# Mutational analysis of a minibinder against a BRO1 domain-containing protein

The target is a BRO1 domain-containing protein from the fungal order Hymenochaetales. Its binding site spans helices and adjoining loops, with an aromatic and aliphatic patch flanked by charged residues.

Target sequence: MPLMDRYYAPNTPEARAHSRINENIHWEDEHHSLNETLIALCASYQALSRYISGADIYLMPRSQQELESKLKRYAYDAIHNMIAQSKSPMERGGYSRVCHMAEQSIRSVLSTDSNTTDLLNMHRRHDELKSPVEGSPGRTVATK

Starting minibinder, 70 residues: MSEELKKLLEKLEKELEELENIIEDFENMDEESKDLRAVVKFIDKFDDTLNKIVFLIKDIINVIEEEAEQ

All structures and binding effects described here are computed rather than measured. The binder meets the target mainly through its second helix, where all mutations lie unless otherwise stated. Each design is made from, and compared with, the best design so far, called the template.

## F55K+E66W

F55K+E66W is predicted to bind far more loosely than the template, and no reliable pose emerges. In the template, F55 rests against target Y76, I79, H80, Y95 and C99, while binder E66 forms a salt bridge with target R92. Either placing a charge in that largely nonpolar patch or removing the bridge could be responsible.

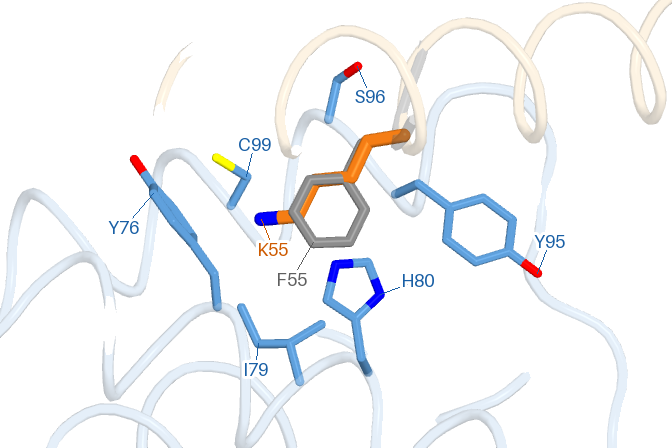
F55K overlaid on the template pose near target Y76, I79 and Y95, with the old side chain gray, the new one orange and target residues blue. Here and below, any dashes link polar atoms that lie close in one sampled model; only those that persist from model to model count as bonds in the text.

## N51D+E66L

N51D+E66L is expected to be highly detrimental to binding, and its placement is uncertain. Binder N51 originally touches target Y76 and hydrogen-bonds to H80. Aspartate adds a charge there, while leucine cannot pair with target R92; the two effects are not separated.

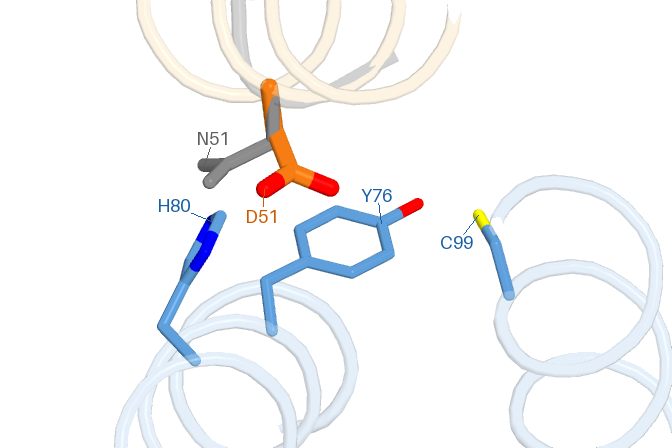
N51D overlaid on the template pose near target Y76, H80 and C99.

## D48E+N51T

With D48E+N51T in place, predicted binding is weaker, with no dependable pose. Binder D48 hydrogen-bonds to target Y76 but lies near the like-charged target E103. Glutamate retains that charge, and threonine may not reach target H80 as N51 does.

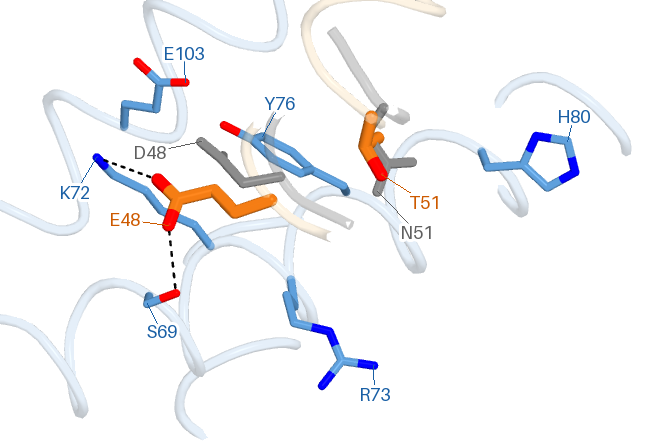
D48E+N51T beside target Y76, H80 and E103.

## R37Y+F55V

The sequence containing R37Y+F55V is predicted to bind much more loosely and cannot be placed with confidence. Binder R37 normally pairs with target E66 and hydrogen-bonds to the target M60 backbone. Tyrosine removes its charge, while valine offers the nonpolar patch less surface than F55. Either may contribute.

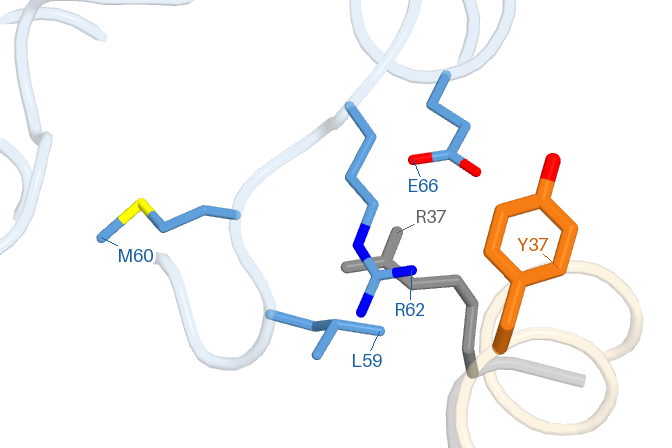
R37Y overlaid on the template pose near target L59, M60, R62 and E66.

## D48N

When D48N is applied, binding is expected to strengthen greatly, and this design becomes the template. Binder N48 trades the hydrogen bond to target Y76 for bonds to the backbone of S69 and R73, and packs against K72, R73 and Y76. Binder D44 also gains a salt bridge to target K70. The amide plausibly helps by supplying a hydrogen-bond donor and relieving repulsion from target E103.

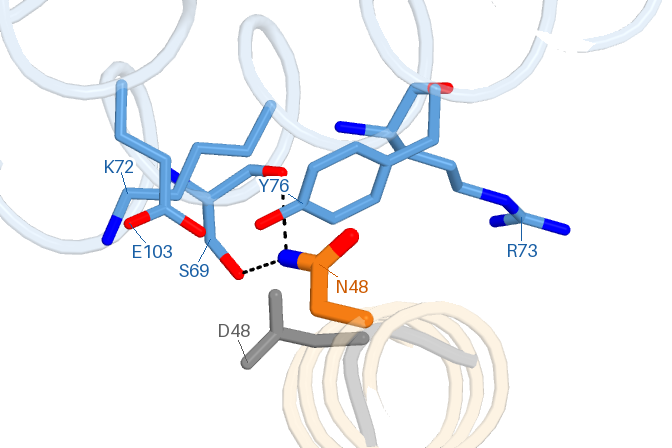
D48N among target S69, K72, R73, Y76 and E103.

## N51Y

Computationally, the binder carrying N51Y binds comparably to the template, which is retained. Tyrosine still touches target Y76 and H80, but its hydrogen bond goes to target D77 instead of H80, apparently an even exchange.

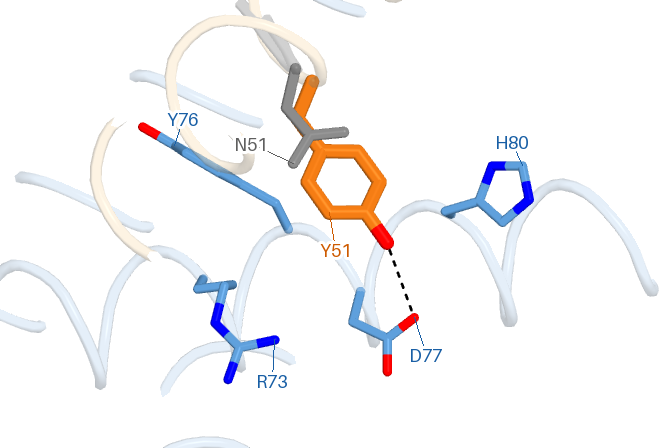
N51Y beside target Y76, D77 and H80.

## L36I+N62Q

L36I+N62Q is predicted to bind more tightly than the template, and both mutations are carried forward. Binder I36 keeps contact with target Y58 but loses L59. Where N62 only grazes target M90 and Y95, Q62 hydrogen-bonds to the M90 backbone. Glutamine's extra reach may help, although neither mutation is tested alone.

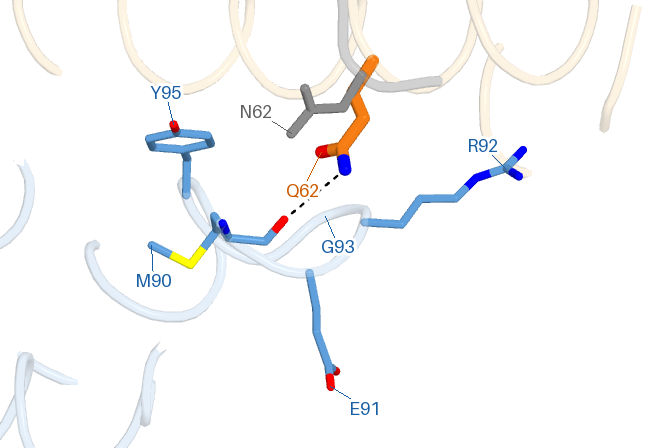
N62Q beside target M90, R92 and Y95.

## K41Y+F55Y

K41Y+F55Y is expected to benefit binding and joins the template. Binder Y41 gives up lysine's salt bridge to target E66 and lies across Q65, E66 and S69. Binder Y55 preserves the phenylalanine contacts, reaches target I83 and hydrogen-bonds to H80, while binder D44 gains contact with target S69. Broader packing and the added hydrogen bond could both contribute.

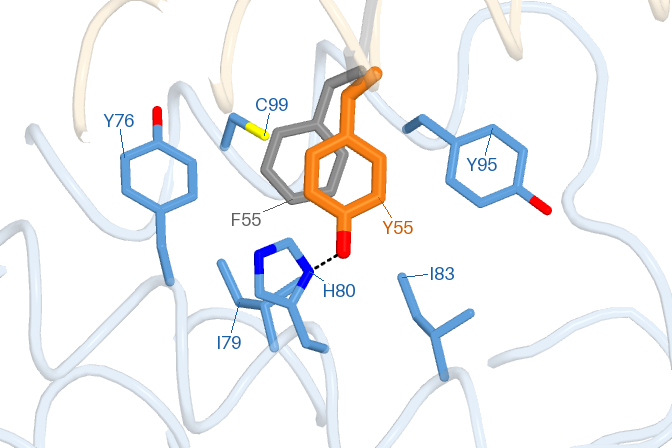
F55Y among target Y76, I79, H80, I83, Y95 and C99.

## K58L

With K58L in place, modelled binding is about the same, and the template stands. Both side chains lie against target Y95, suggesting that this contact depends on aliphatic carbons more than charge.

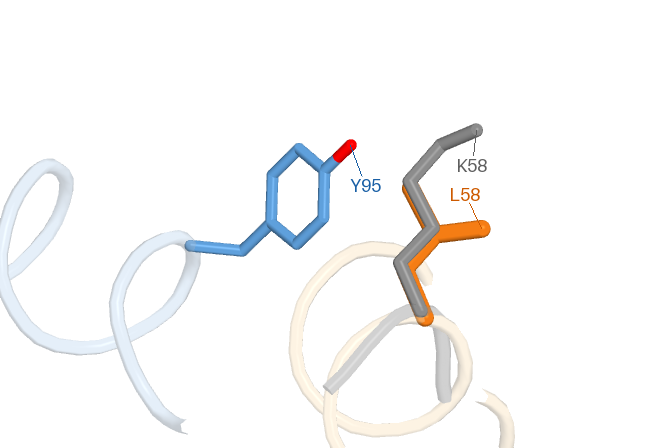
K58L beside target Y95.

## E18I+K58L

The sequence containing E18I+K58L is predicted to bind about as tightly as the template and is not adopted. Binder L58 again meets target Y95, while position 18, in the first helix, makes no persistent target contact with either side chain.

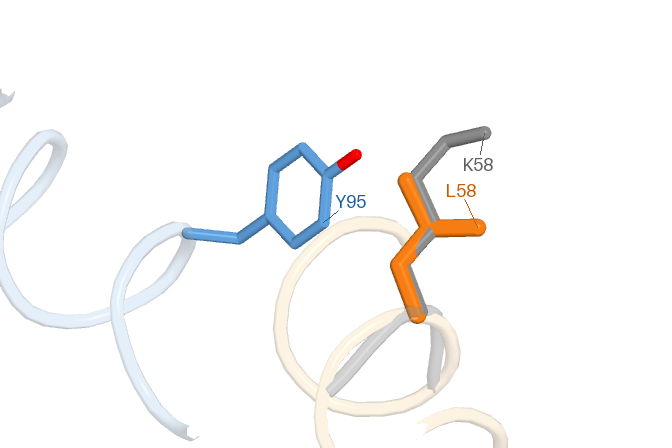
K58L, from the E18I+K58L design, beside target Y95.

## L16I

When L16I is applied, predicted binding is essentially unchanged, so the template remains. Neither residue at this first-helix position steadily touches the target. Binder N51 and Y55 respectively lose a hydrogen bond and packing with target H80, without evident cost.

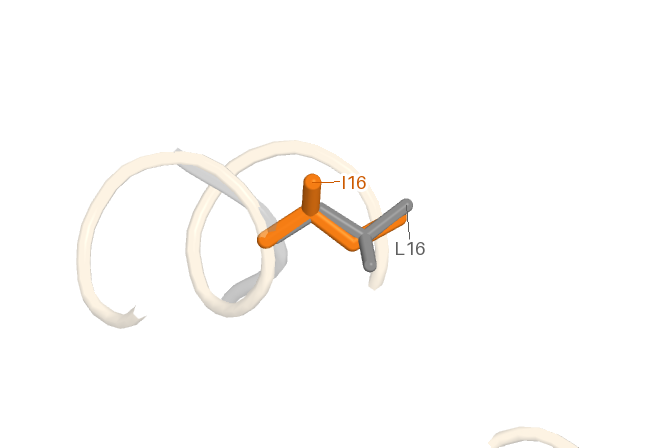
L16I, with no target residue near enough to draw.

## K52E+E66L

Computationally, K52E+E66L binds much less favorably than the template, without a settled pose. Binder K52 pairs with target E103, and binder E66 with target R92. The mutations remove both charge pairings, and E52 may also repel E103.

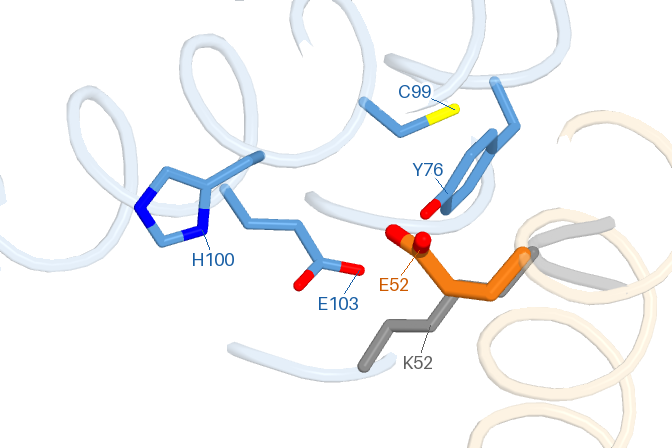
K52E overlaid on the template pose near target Y76, H100 and E103.

## Y41H

Y41H is indistinguishable from the template in predicted binding and is not kept. Histidine retains contact with target Q65 and E66 but loses S69, so a smaller ring appears sufficient.

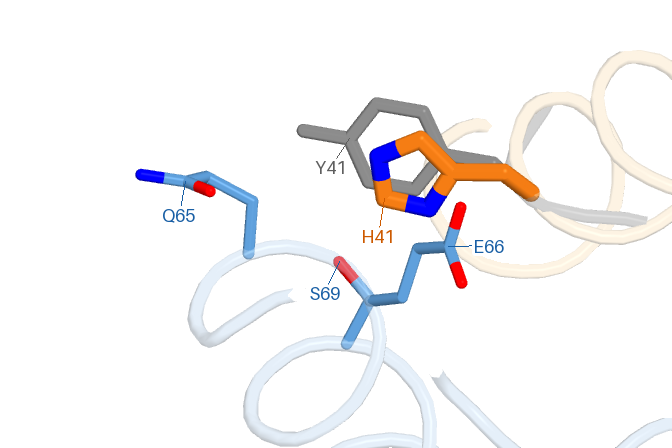
Y41H beside target Q65, E66 and S69.

## R37F

R37F is expected to be very detrimental to binding and yields no trustworthy pose. Binder R37 lies against target L59, R62 and E66, with a salt bridge to E66 and a hydrogen bond to the M60 backbone. Phenylalanine can make neither polar interaction, suggesting that these outweigh any repulsion between R37 and target R62.

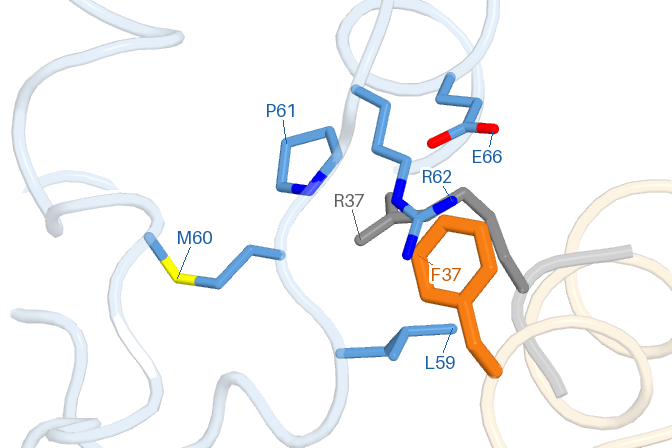
R37F beside target L59, M60, R62 and E66.

## I36E+L56M

With I36E+L56M in place, computed binding is about the same, and the template is kept. Binder E36 maintains packing with target Y58 and adds a hydrogen bond to it, while M56, like leucine, only brushes target S96. Binder E66 loses its packing against target R92, so small effects may cancel.

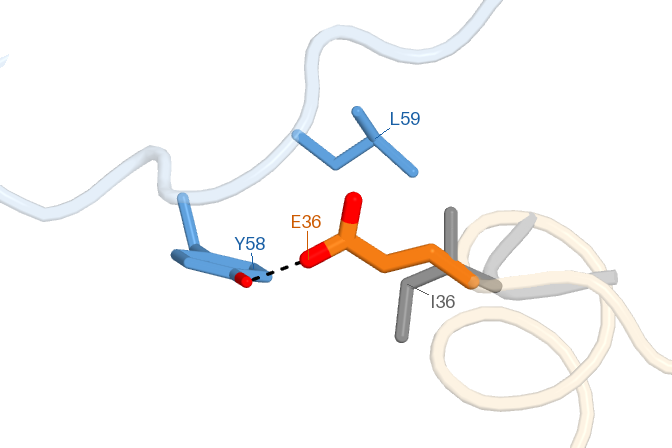
I36E beside target Y58 and L59.

## Y41F+D44A

The sequence containing Y41F+D44A is predicted to bind far more loosely, in a shifted pose. Alanine forfeits the D44 salt bridges to target K70 and R73, and F41 meets target L59, E66 and K70, leaving Q65 and S69. Binder D59 gains loop contacts, but I36 leaves target Y58 and N51 loses its bond to target H80. Since position 41 tolerates histidine, the lost bridges are the likelier cause, although D44A is not isolated.

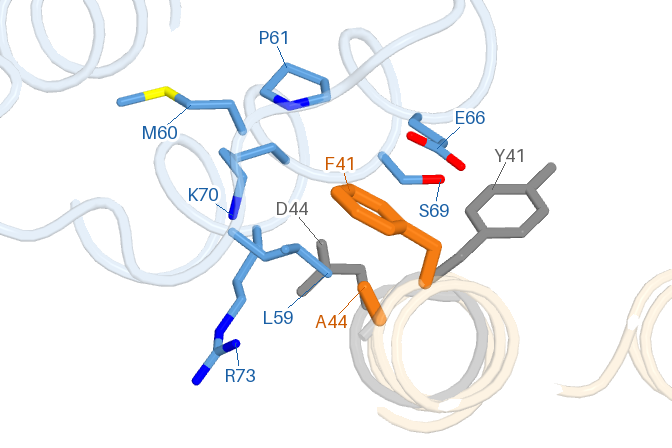
Y41F+D44A near target L59, E66, S69, K70 and R73.

## E4Q+E66Q

When E4Q+E66Q is applied, binding is expected to weaken sharply, and the pose becomes uncertain. Binder E4, in the first helix, and binder E66 both form salt bridges with target R92 in the template. Glutamine preserves their size, which points to a need for negative charge at one or both positions.

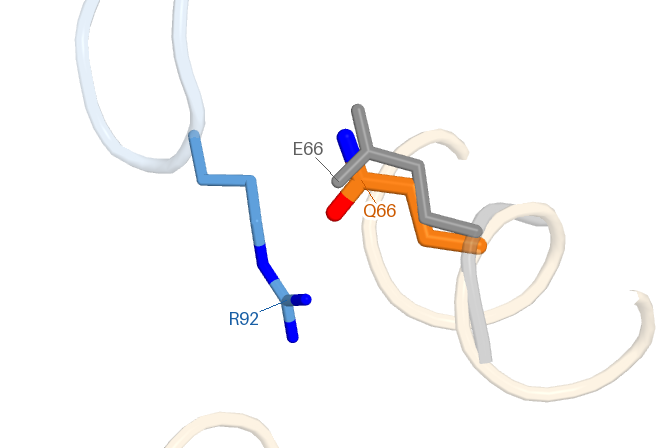
E66Q overlaid on the template pose beside target R92.

## Y55Q

Computationally, the binder carrying Y55Q binds far less favorably and has no reliable placement. Glutamine can form hydrogen bonds but lacks the ring that covers target Y76, I79, H80, I83, Y95 and C99. A need for aromatic bulk would also fit the designs containing lysine or valine here.

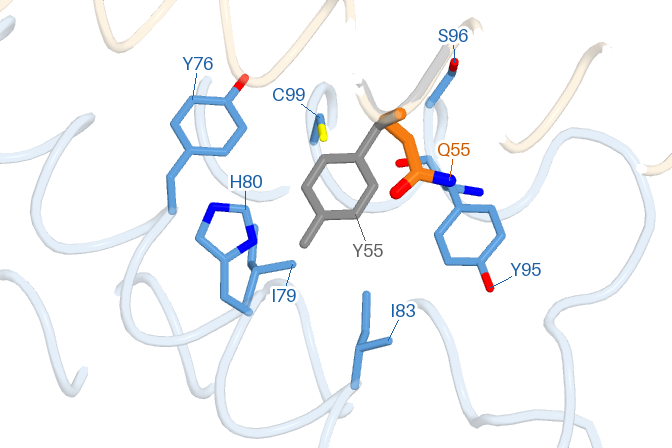
Y55Q overlaid on the template pose near target Y76, I79, H80, I83 and Y95.

## I36P+I43V

I36P+I43V is predicted to bind far more loosely than the template. Binder position 36 loses target Y58, and position 43 loses its marginal contact with target R73. The pose shifts, bringing binder A38 and Y41 against target Y58 while R37 loses its contacts with target L59 and M60. Proline may distort the helix beside R37, although a contribution from valine cannot be excluded.

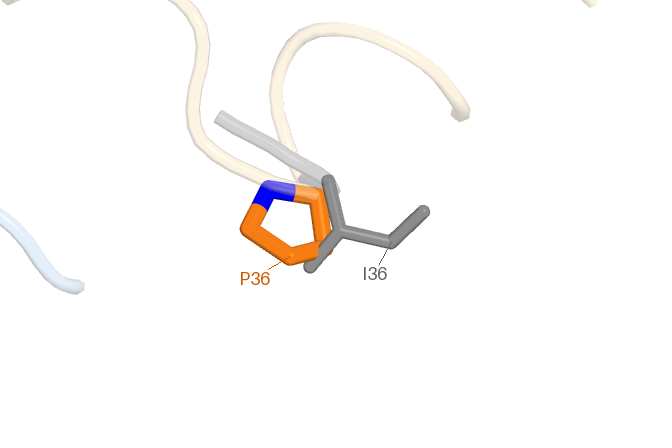
I36P with the template binder overlaid on the new pose, and no target residue near enough to draw.

## The final design and the target's preferences

The best design carries L36I+K41Y+D48N+F55Y+N62Q. It has a confidently modelled interface and is predicted to bind far better than the starting minibinder.

Final sequence: MSEELKKLLEKLEKELEELENIIEDFENMDEESKDIRAVVYFIDKFDNTLNKIVYLIKDIIQVIEEEAEQ

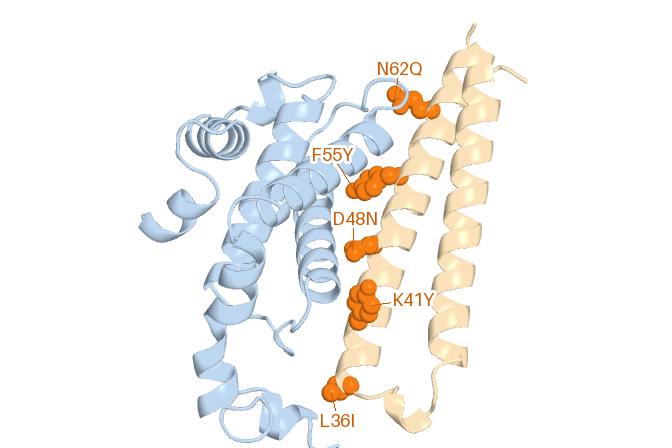
The final complex, with the target pale blue, the binder pale orange and side chains that differ from the start as orange spheres.

The predictions favor an aromatic residue at binder position 55, filling the patch around target Y76 and Y95, and a neutral amide at 48 that bonds to the target backbone. Around this center they favor complementary charges: arginine at 37 for target E66 and, on evidence from paired mutations, aspartate at 44 for target K70 and R73, glutamates at 4 and 66 for target R92, and possibly lysine at 52 for target E103. Binder Q62 reaches the target M90 backbone, and binder D59, though never mutated, bonds to the backbone of target G94, Y95 and S96.

Binder positions 36, 41, 51 and 58 accept some variation. The predictions argue against an acid at 48, loss of the ring at 55, removal of the flanking charges at 37, 44 and 66 and, more tentatively, proline at 36.